Designing a nanobody against ribosomal protein bS20

The target is bS20, a protein of the bacterial small ribosomal subunit, here from the Terrabacteria group. The site is a mostly helical, alanine-rich surface dotted with charged and polar side chains.

Target sequence: MPQRAHMEKHLRQTRKRTLRNRTRRRDMKEAVRAVVEAAQAGNADAVKGALPQAQQAIDKAARHGIIHPNTAGRRKSRLVARVRRMLEQE

Starting nanobody: QVQLQESGGGLVQAGGSLRLSCKASGIDFELYFFTWYRQAPGKERELVALITASGARVTVDSVKGRFTISRDNVQNTVYLEMNNLKPEDTAVYYCNAAKRGSRGQYWGQGTQVTVSS

The two are predicted to dock like this:
Amino acid sequence: MPQRAHMEKHLRQTRKRTLRNRTRRRDMKEAVRAVVEAAQAGNADAVKGALPQAQQAIDKAARHGIIHPNTAGRRKSRLVARVRRMLEQE
Amino acid sequence: QVQLQESGGGLVQAGGSLRLSCKASGIDFELYFFTWYRQAPGKERELVALITASGARVTVDSVKGRFTISRDNVQNTVYLEMNNLKPEDTAVYYCNAAKRGSRGQYWGQGTQVTVSS
Repeated sequence: MPQRAHMEKHLRQTRKRTLRNRTRRRDMKEAVRAVVEAAQAGNADAVKGALPQAQQAIDKAARHGIIHPNTAGRRKSRLVARVRRMLEQE
Repeated sequence: QVQLQESGGGLVQAGGSLRLSCKASGIDFELYFFTWYRQAPGKERELVALITASGARVTVDSVKGRFTISRDNVQNTVYLEMNNLKPEDTAVYYCNAAKRGSRGQYWGQGTQVTVSS
């Protein structure tokens, strides 16, 4: 019975960690989508205000292994370039 | 004629809750991106939260976990649920609407939120 109790505790902790990671991934995707949609609406002030939150969500995702750590800078740079292009086309 | 009318502001003690509403008329509500801004006396207006036409949301760090933005496409209303309010949340709160391909933005007149310690 002790070996079974250790396995059951491990499974609970793994499930809890998995749910937190799903939330972090969803938060990153949602924040990025929100900034892109603000740029599509031509709302430069909303982009300026929301872009730091999307960048923080990308960094948080990298810290927790949701995305490869080496890609955080590139993703942030691509997001900035993308939203800048959208605002210039307006 | 486009109108955004904020409501739900008031005086509340620290730790309290308020729910702001932004009722929109004269627009095709489902196509619009909505933003809550706030401005405290002597400070620049700052973004608090936004919600897109597709339902994507951003909330700034200073209010994350305490404020929630949502929208009701049936009642053409955007909400800001504010919990665990602090004196530094005291400001006039403004609703803003914009849509893809539009040059214009629409603003409400604002609603005062005052949080006493």

All structures and binding changes here come from computation, not from laboratory measurement. Residues are numbered sequentially along each chain, without an antibody numbering scheme. Each variant alters the working design, the best nanobody so far, and is compared with it.

What does p.Leu50Glu/p.Asn96Ser do to the starting nanobody? It is predicted to impair binding greatly and is dropped. In CDR2, Leu50 grazes target Ala34, Ala46 and Ala50, whereas glutamate packs against Ala34. In CDR3, serine loses Asn96's faint contact with target Asn43. A charge among alanines is probably costly, but either substitution could be responsible.

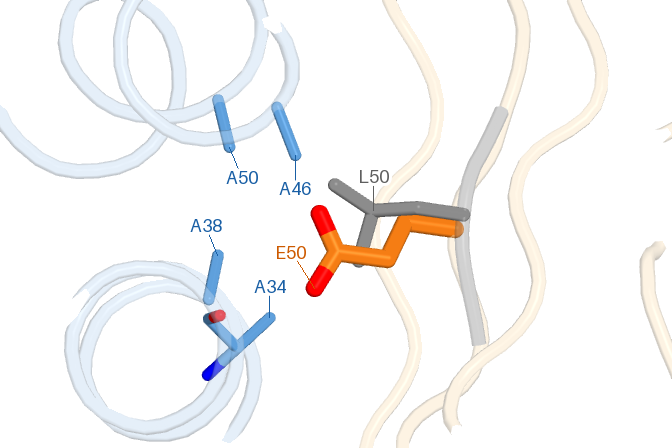
Substitution p.Leu50Glu beside target Ala34, Ala38, Ala46 and Ala50, with the old side chain gray, the new one orange and target residues blue. Each close-up shows one of several predicted models, with close polar atoms joined by dashes; the text follows the consensus of the predictions, so the two can differ.

How does p.Thr52Val in CDR2 fare? Predicted binding is essentially unchanged, so threonine stays. Valine, similar in shape, still rests against target Ala34 and Glu37 but cannot make threonine's hydrogen bond to Glu37. That bond appears dispensable.

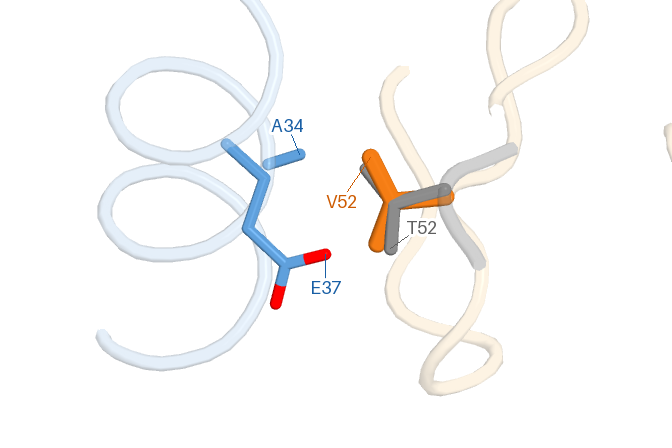
Substitution p.Thr52Val with target Ala34 and Glu37.

What follows from p.Gly55Lys, also in CDR2? Affinity is expected to stay about the same, and glycine is retained. Glycine lies at the fringe of target Glu30 and Arg33. Lysine only brushes Glu30, forming no salt bridge despite its opposite charge.

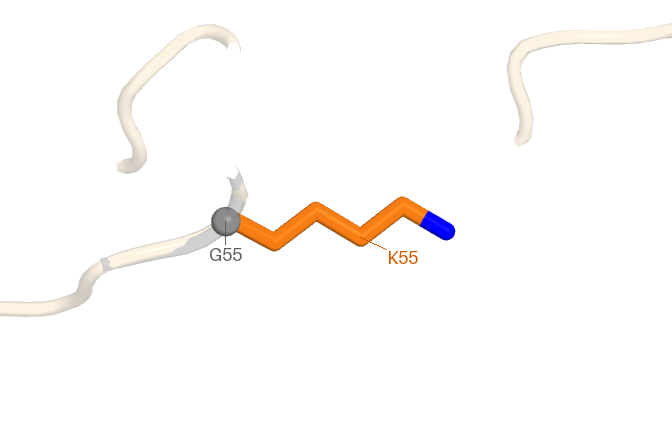
Substitution p.Gly55Lys, with no target residue near enough to be drawn.

What is the effect of p.Thr52Ala? It is predicted to improve binding and becomes the working design. Alanine gives up threonine's contact with target Ala34 and its hydrogen bond to Glu37, but still packs against Glu37. The backbone of binder Ala53 and Ser54 now hydrogen-bonds to that glutamate. Since valine brings no such benefit, the smaller side chain may let the loop settle around Glu37.

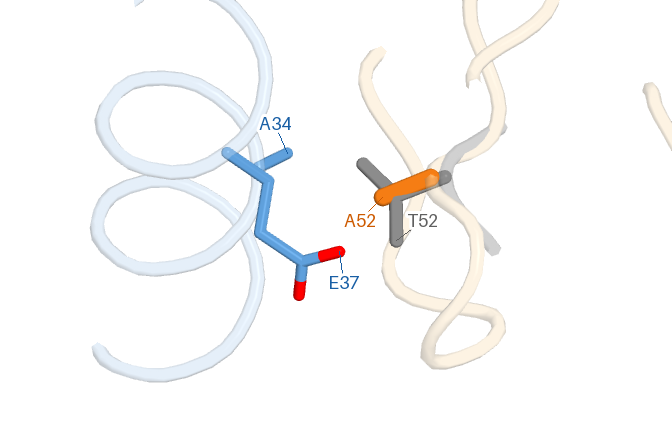
Substitution p.Thr52Ala with target Ala34 and Glu37.

How does p.Asn96Tyr in CDR3 compare? This variant is expected to be a much weaker binder and is discarded. In the working design, Asn96 hydrogen-bonds to Asn43 in a target loop, whereas tyrosine merely leans against it. A compact amide seems to suit this polar partner better than a bulky ring.

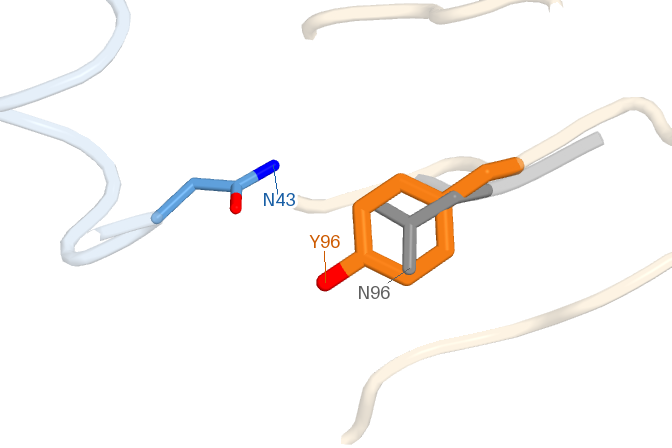
Substitution p.Asn96Tyr with target Asn43.

What happens with p.Val58Ile/p.Lys99Arg? The pair is expected to enhance affinity, and both substitutions are carried forward. Isoleucine in CDR2 keeps valine's packing against target Ala31, Ala50 and Gln53 and also reaches Ala34. Position 99 in CDR3 only skims target Ala41 with either side chain. Fuller hydrophobic packing could help, but this variant cannot separate the two effects.

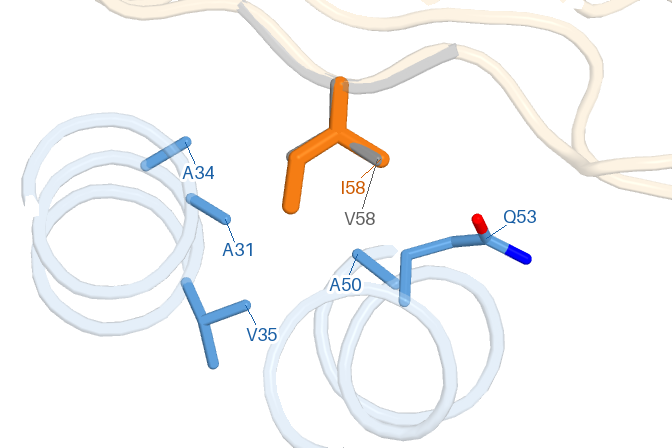
Substitution p.Val58Ile with target Ala31, Ala34, Val35, Ala50 and Gln53.

And p.Asp28Ile/p.Ile58Val? Predicted binding is about the same, so neither is adopted. Position 28 in CDR1 makes no lasting target contact before or after. Valine at 58 loses target Ala34, which casts doubt on that contact as the source of the preceding gain.

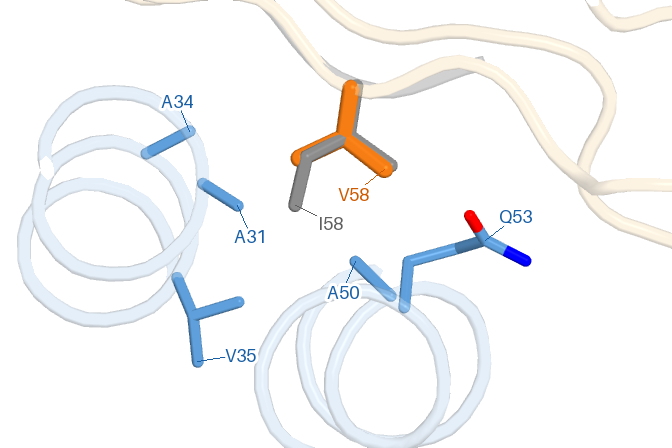
Substitution p.Ile58Val with target Ala31, Ala34, Val35, Ala50 and Gln53.

What comes of p.Phe33Met/p.Ser54Lys? Expected affinity hardly moves, and the working design stands. In CDR1, Phe33 covers target Glu37, Ala38 and Ala46, while methionine covers Ala38 and Ala41. In CDR2, Ser54 packs against target Arg33 and hydrogen-bonds to Glu37 through both backbone and side chain, while lysine only grazes Glu37. Opposing effects may be cancelling.

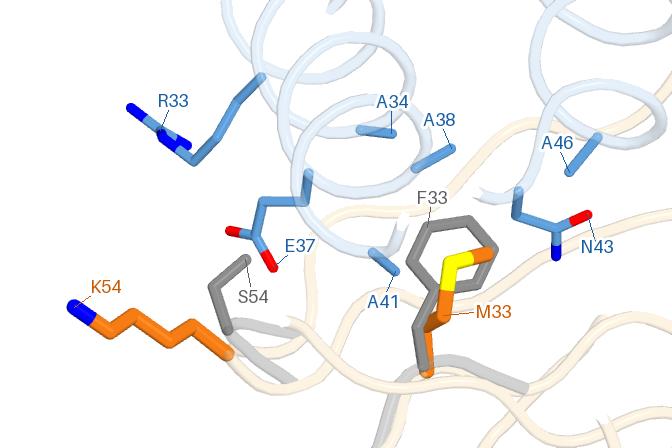
Substitutions p.Phe33Met/p.Ser54Lys with target Arg33, Ala34, Glu37, Ala38, Ala41, Asn43 and Ala46.

What does p.Ser54Lys do alone? The variant is predicted to bind more weakly and is set aside. Serine's hydrogen bonds to target Glu37 and its packing against Arg33 again disappear, and no salt bridge replaces them. A short hydroxyl side chain apparently fits better than a long cation, and Met33 may have offset the loss in the previous variant.

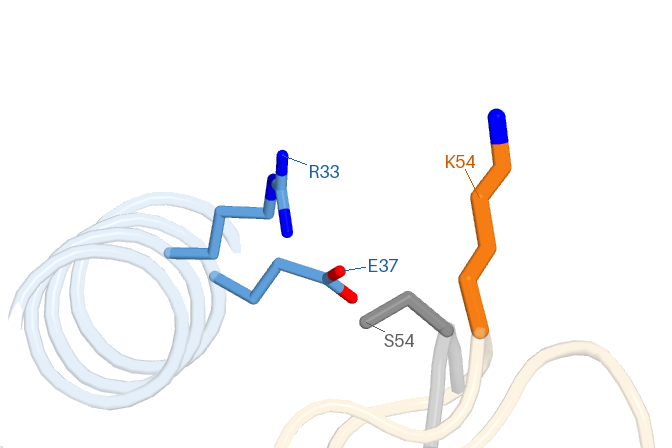
Substitution p.Ser54Lys with target Arg33 and Glu37.

How does p.Arg100Met in CDR3 turn out? It is expected to reduce affinity, so arginine remains. Both side chains pack against target Gln40, and binder Leu47, in the framework, trades target Ala50 for Ala46. These contacts do not clearly explain the loss.

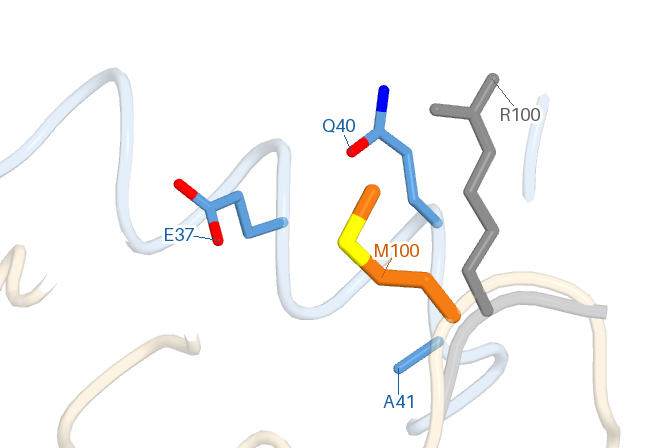
Substitution p.Arg100Met with target Glu37, Gln40 and Ala41.

What about p.Phe33Val/p.Ser102Arg? Predicted binding is improved, and both join the working design. Valine keeps phenylalanine's contact with target Glu37 but exchanges Ala38 and Ala46 for Ala41. Position 102 in CDR3 stays at the edge of Ala41. Elsewhere, binder Leu50 settles against target Ala34, and binder Gln105 hydrogen-bonds to target Asn43. Removing the ring may allow a closer fit, though neither substitution is tested alone.

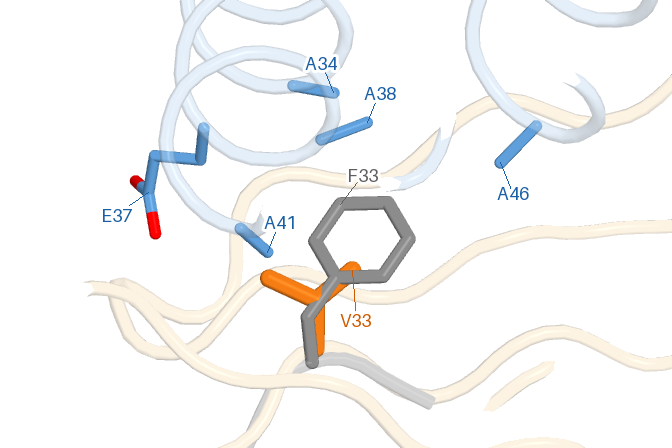
Substitution p.Phe33Val with target Ala34, Glu37, Ala38, Ala41 and Ala46.

Where does p.Arg99Tyr/p.Arg100Ile lead? Predicted binding is effectively unchanged, and both arginines stay. Tyrosine, like Arg99, only skims target Ala41, while isoleucine keeps the Gln40 contact and adds Glu37. Binder Arg102 gains hydrogen bonds to the backbone of target Ala39 and Met86 and packs against Ala41, which binder Val33 releases. With such rearrangement, a positive charge at 100 does not appear essential.

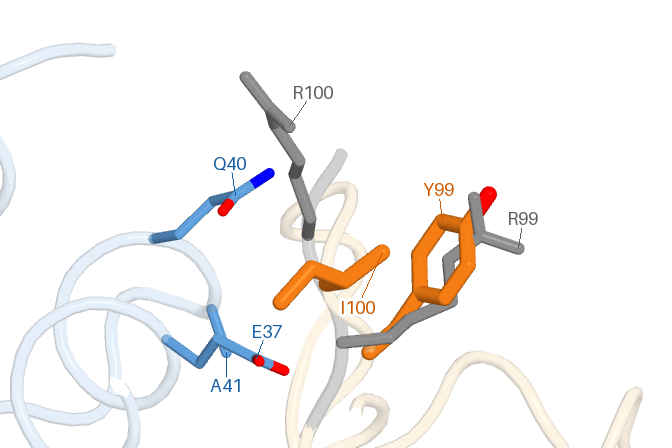
Substitutions p.Arg99Tyr/p.Arg100Ile with target Glu37, Gln40 and Ala41.

What is the result of p.Ser54Ile/p.Gly55Arg? The pair is predicted to impair binding and is not kept. Isoleucine loses all of serine's steady contacts, including the hydrogen bonds to target Glu37. Arginine forms a salt bridge with target Glu30, which glycine only brushes, but also approaches the like charge of target Arg26. Losing Ser54 is a plausible cause, as with lysine, although repulsion may contribute.

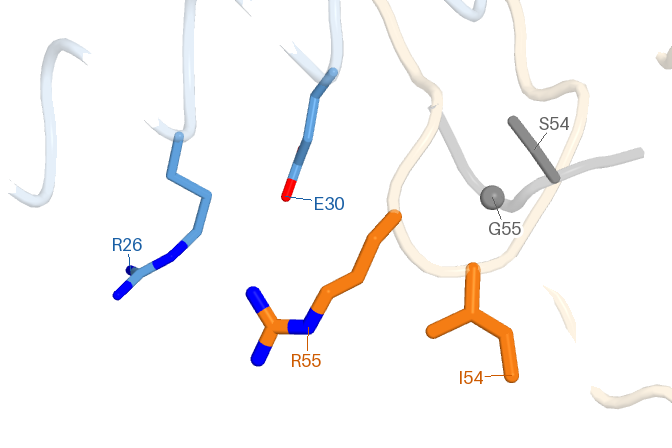
Substitutions p.Ser54Ile/p.Gly55Arg with target Arg26 and Glu30, the old binder laid onto the new pose.

How does p.Ile58Val behave by itself? It is expected to bind about as well, and isoleucine is retained. The contact with target Ala34 vanishes again, while those with Ala31, Ala50 and Gln53 persist. Either branched hydrophobic residue seems adequate for this patch.

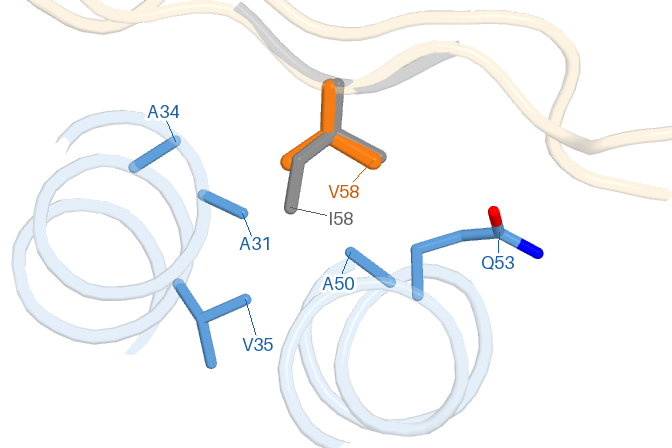
Substitution p.Ile58Val with target Ala31, Ala34, Val35, Ala50 and Gln53.

What does p.Ala98Pro in CDR3 bring? The variant is predicted to bind far more weakly and is rejected. Alanine lightly touches target Ala41 and Asn43, whereas proline presses against Asn43 and Ala46, and the nanobody shifts position. New polar contacts form, but binder Val33 leaves target Glu37 and Ala41, and framework Tyr37 loses its hydrogen bond to the backbone of target Ala46. Proline's rigid ring may force a less favorable arrangement.

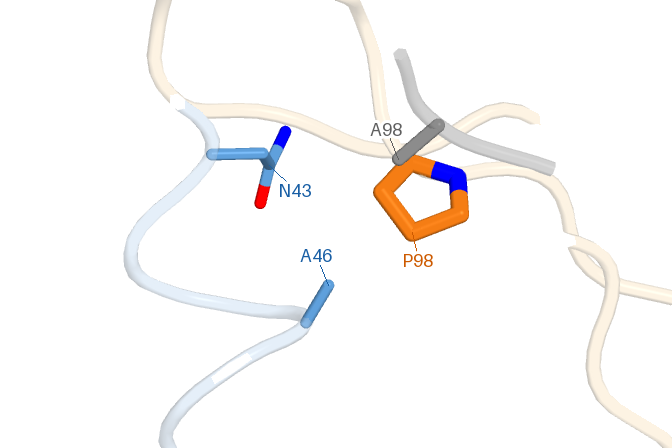
Substitution p.Ala98Pro with target Asn43 and Ala46, the old binder laid onto the new pose.

How does p.Leu50Ile in CDR2 perform? Predicted affinity is much the same, so leucine stays. Isoleucine rests against target Ala46 instead of Ala34, suggesting that either nonpolar shape suits these alanines.

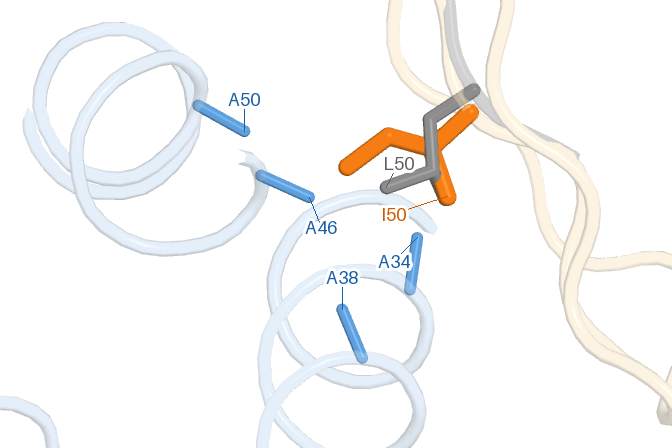
Substitution p.Leu50Ile with target Ala34, Ala38, Ala46 and Ala50.

The best design overall carries p.Phe33Val/p.Thr52Ala/p.Val58Ile/p.Lys99Arg/p.Ser102Arg. It is predicted to bind far more tightly than the starting nanobody, with a confidently modelled interface.

Final nanobody: QVQLQESGGGLVQAGGSLRLSCKASGIDFELYVFTWYRQAPGKERELVALIAASGARITVDSVKGRFTISRDNVQNTVYLEMNNLKPEDTAVYYCNAARRGRRGQYWGQGTQVTVSS

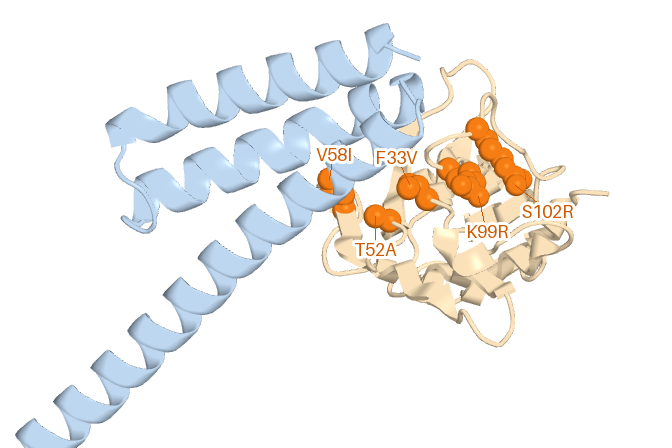
The final complex, with the target pale blue, the binder pale orange and side chains that differ from the start as orange spheres.

For this target, the predictions favor small residues around its Glu37: alanine at binder position 52 and serine at 54, with the CDR2 backbone supplying hydrogen bonds. They favor nonpolar side chains over its alanines, with leucine or isoleucine at binder position 50, isoleucine or valine at 58, and possibly valine at 33. Binder Asn96 suits target Asn43, and arginine is preferred to methionine at binder position 100, beside target Gln40. The modelled interface also includes binder Leu47 against target Ala46 and Gly49, and salt bridges from binder Arg57 to target Glu30 and binder Arg45 to target Asp45, though no variant tests these directly.

In the binder, the predictions argue against tyrosine at 96, proline at 98 and lysine at 54. Glutamate at 50, serine at 96, isoleucine at 54 and arginine at 55 also warrant caution, although each is seen only in a pair.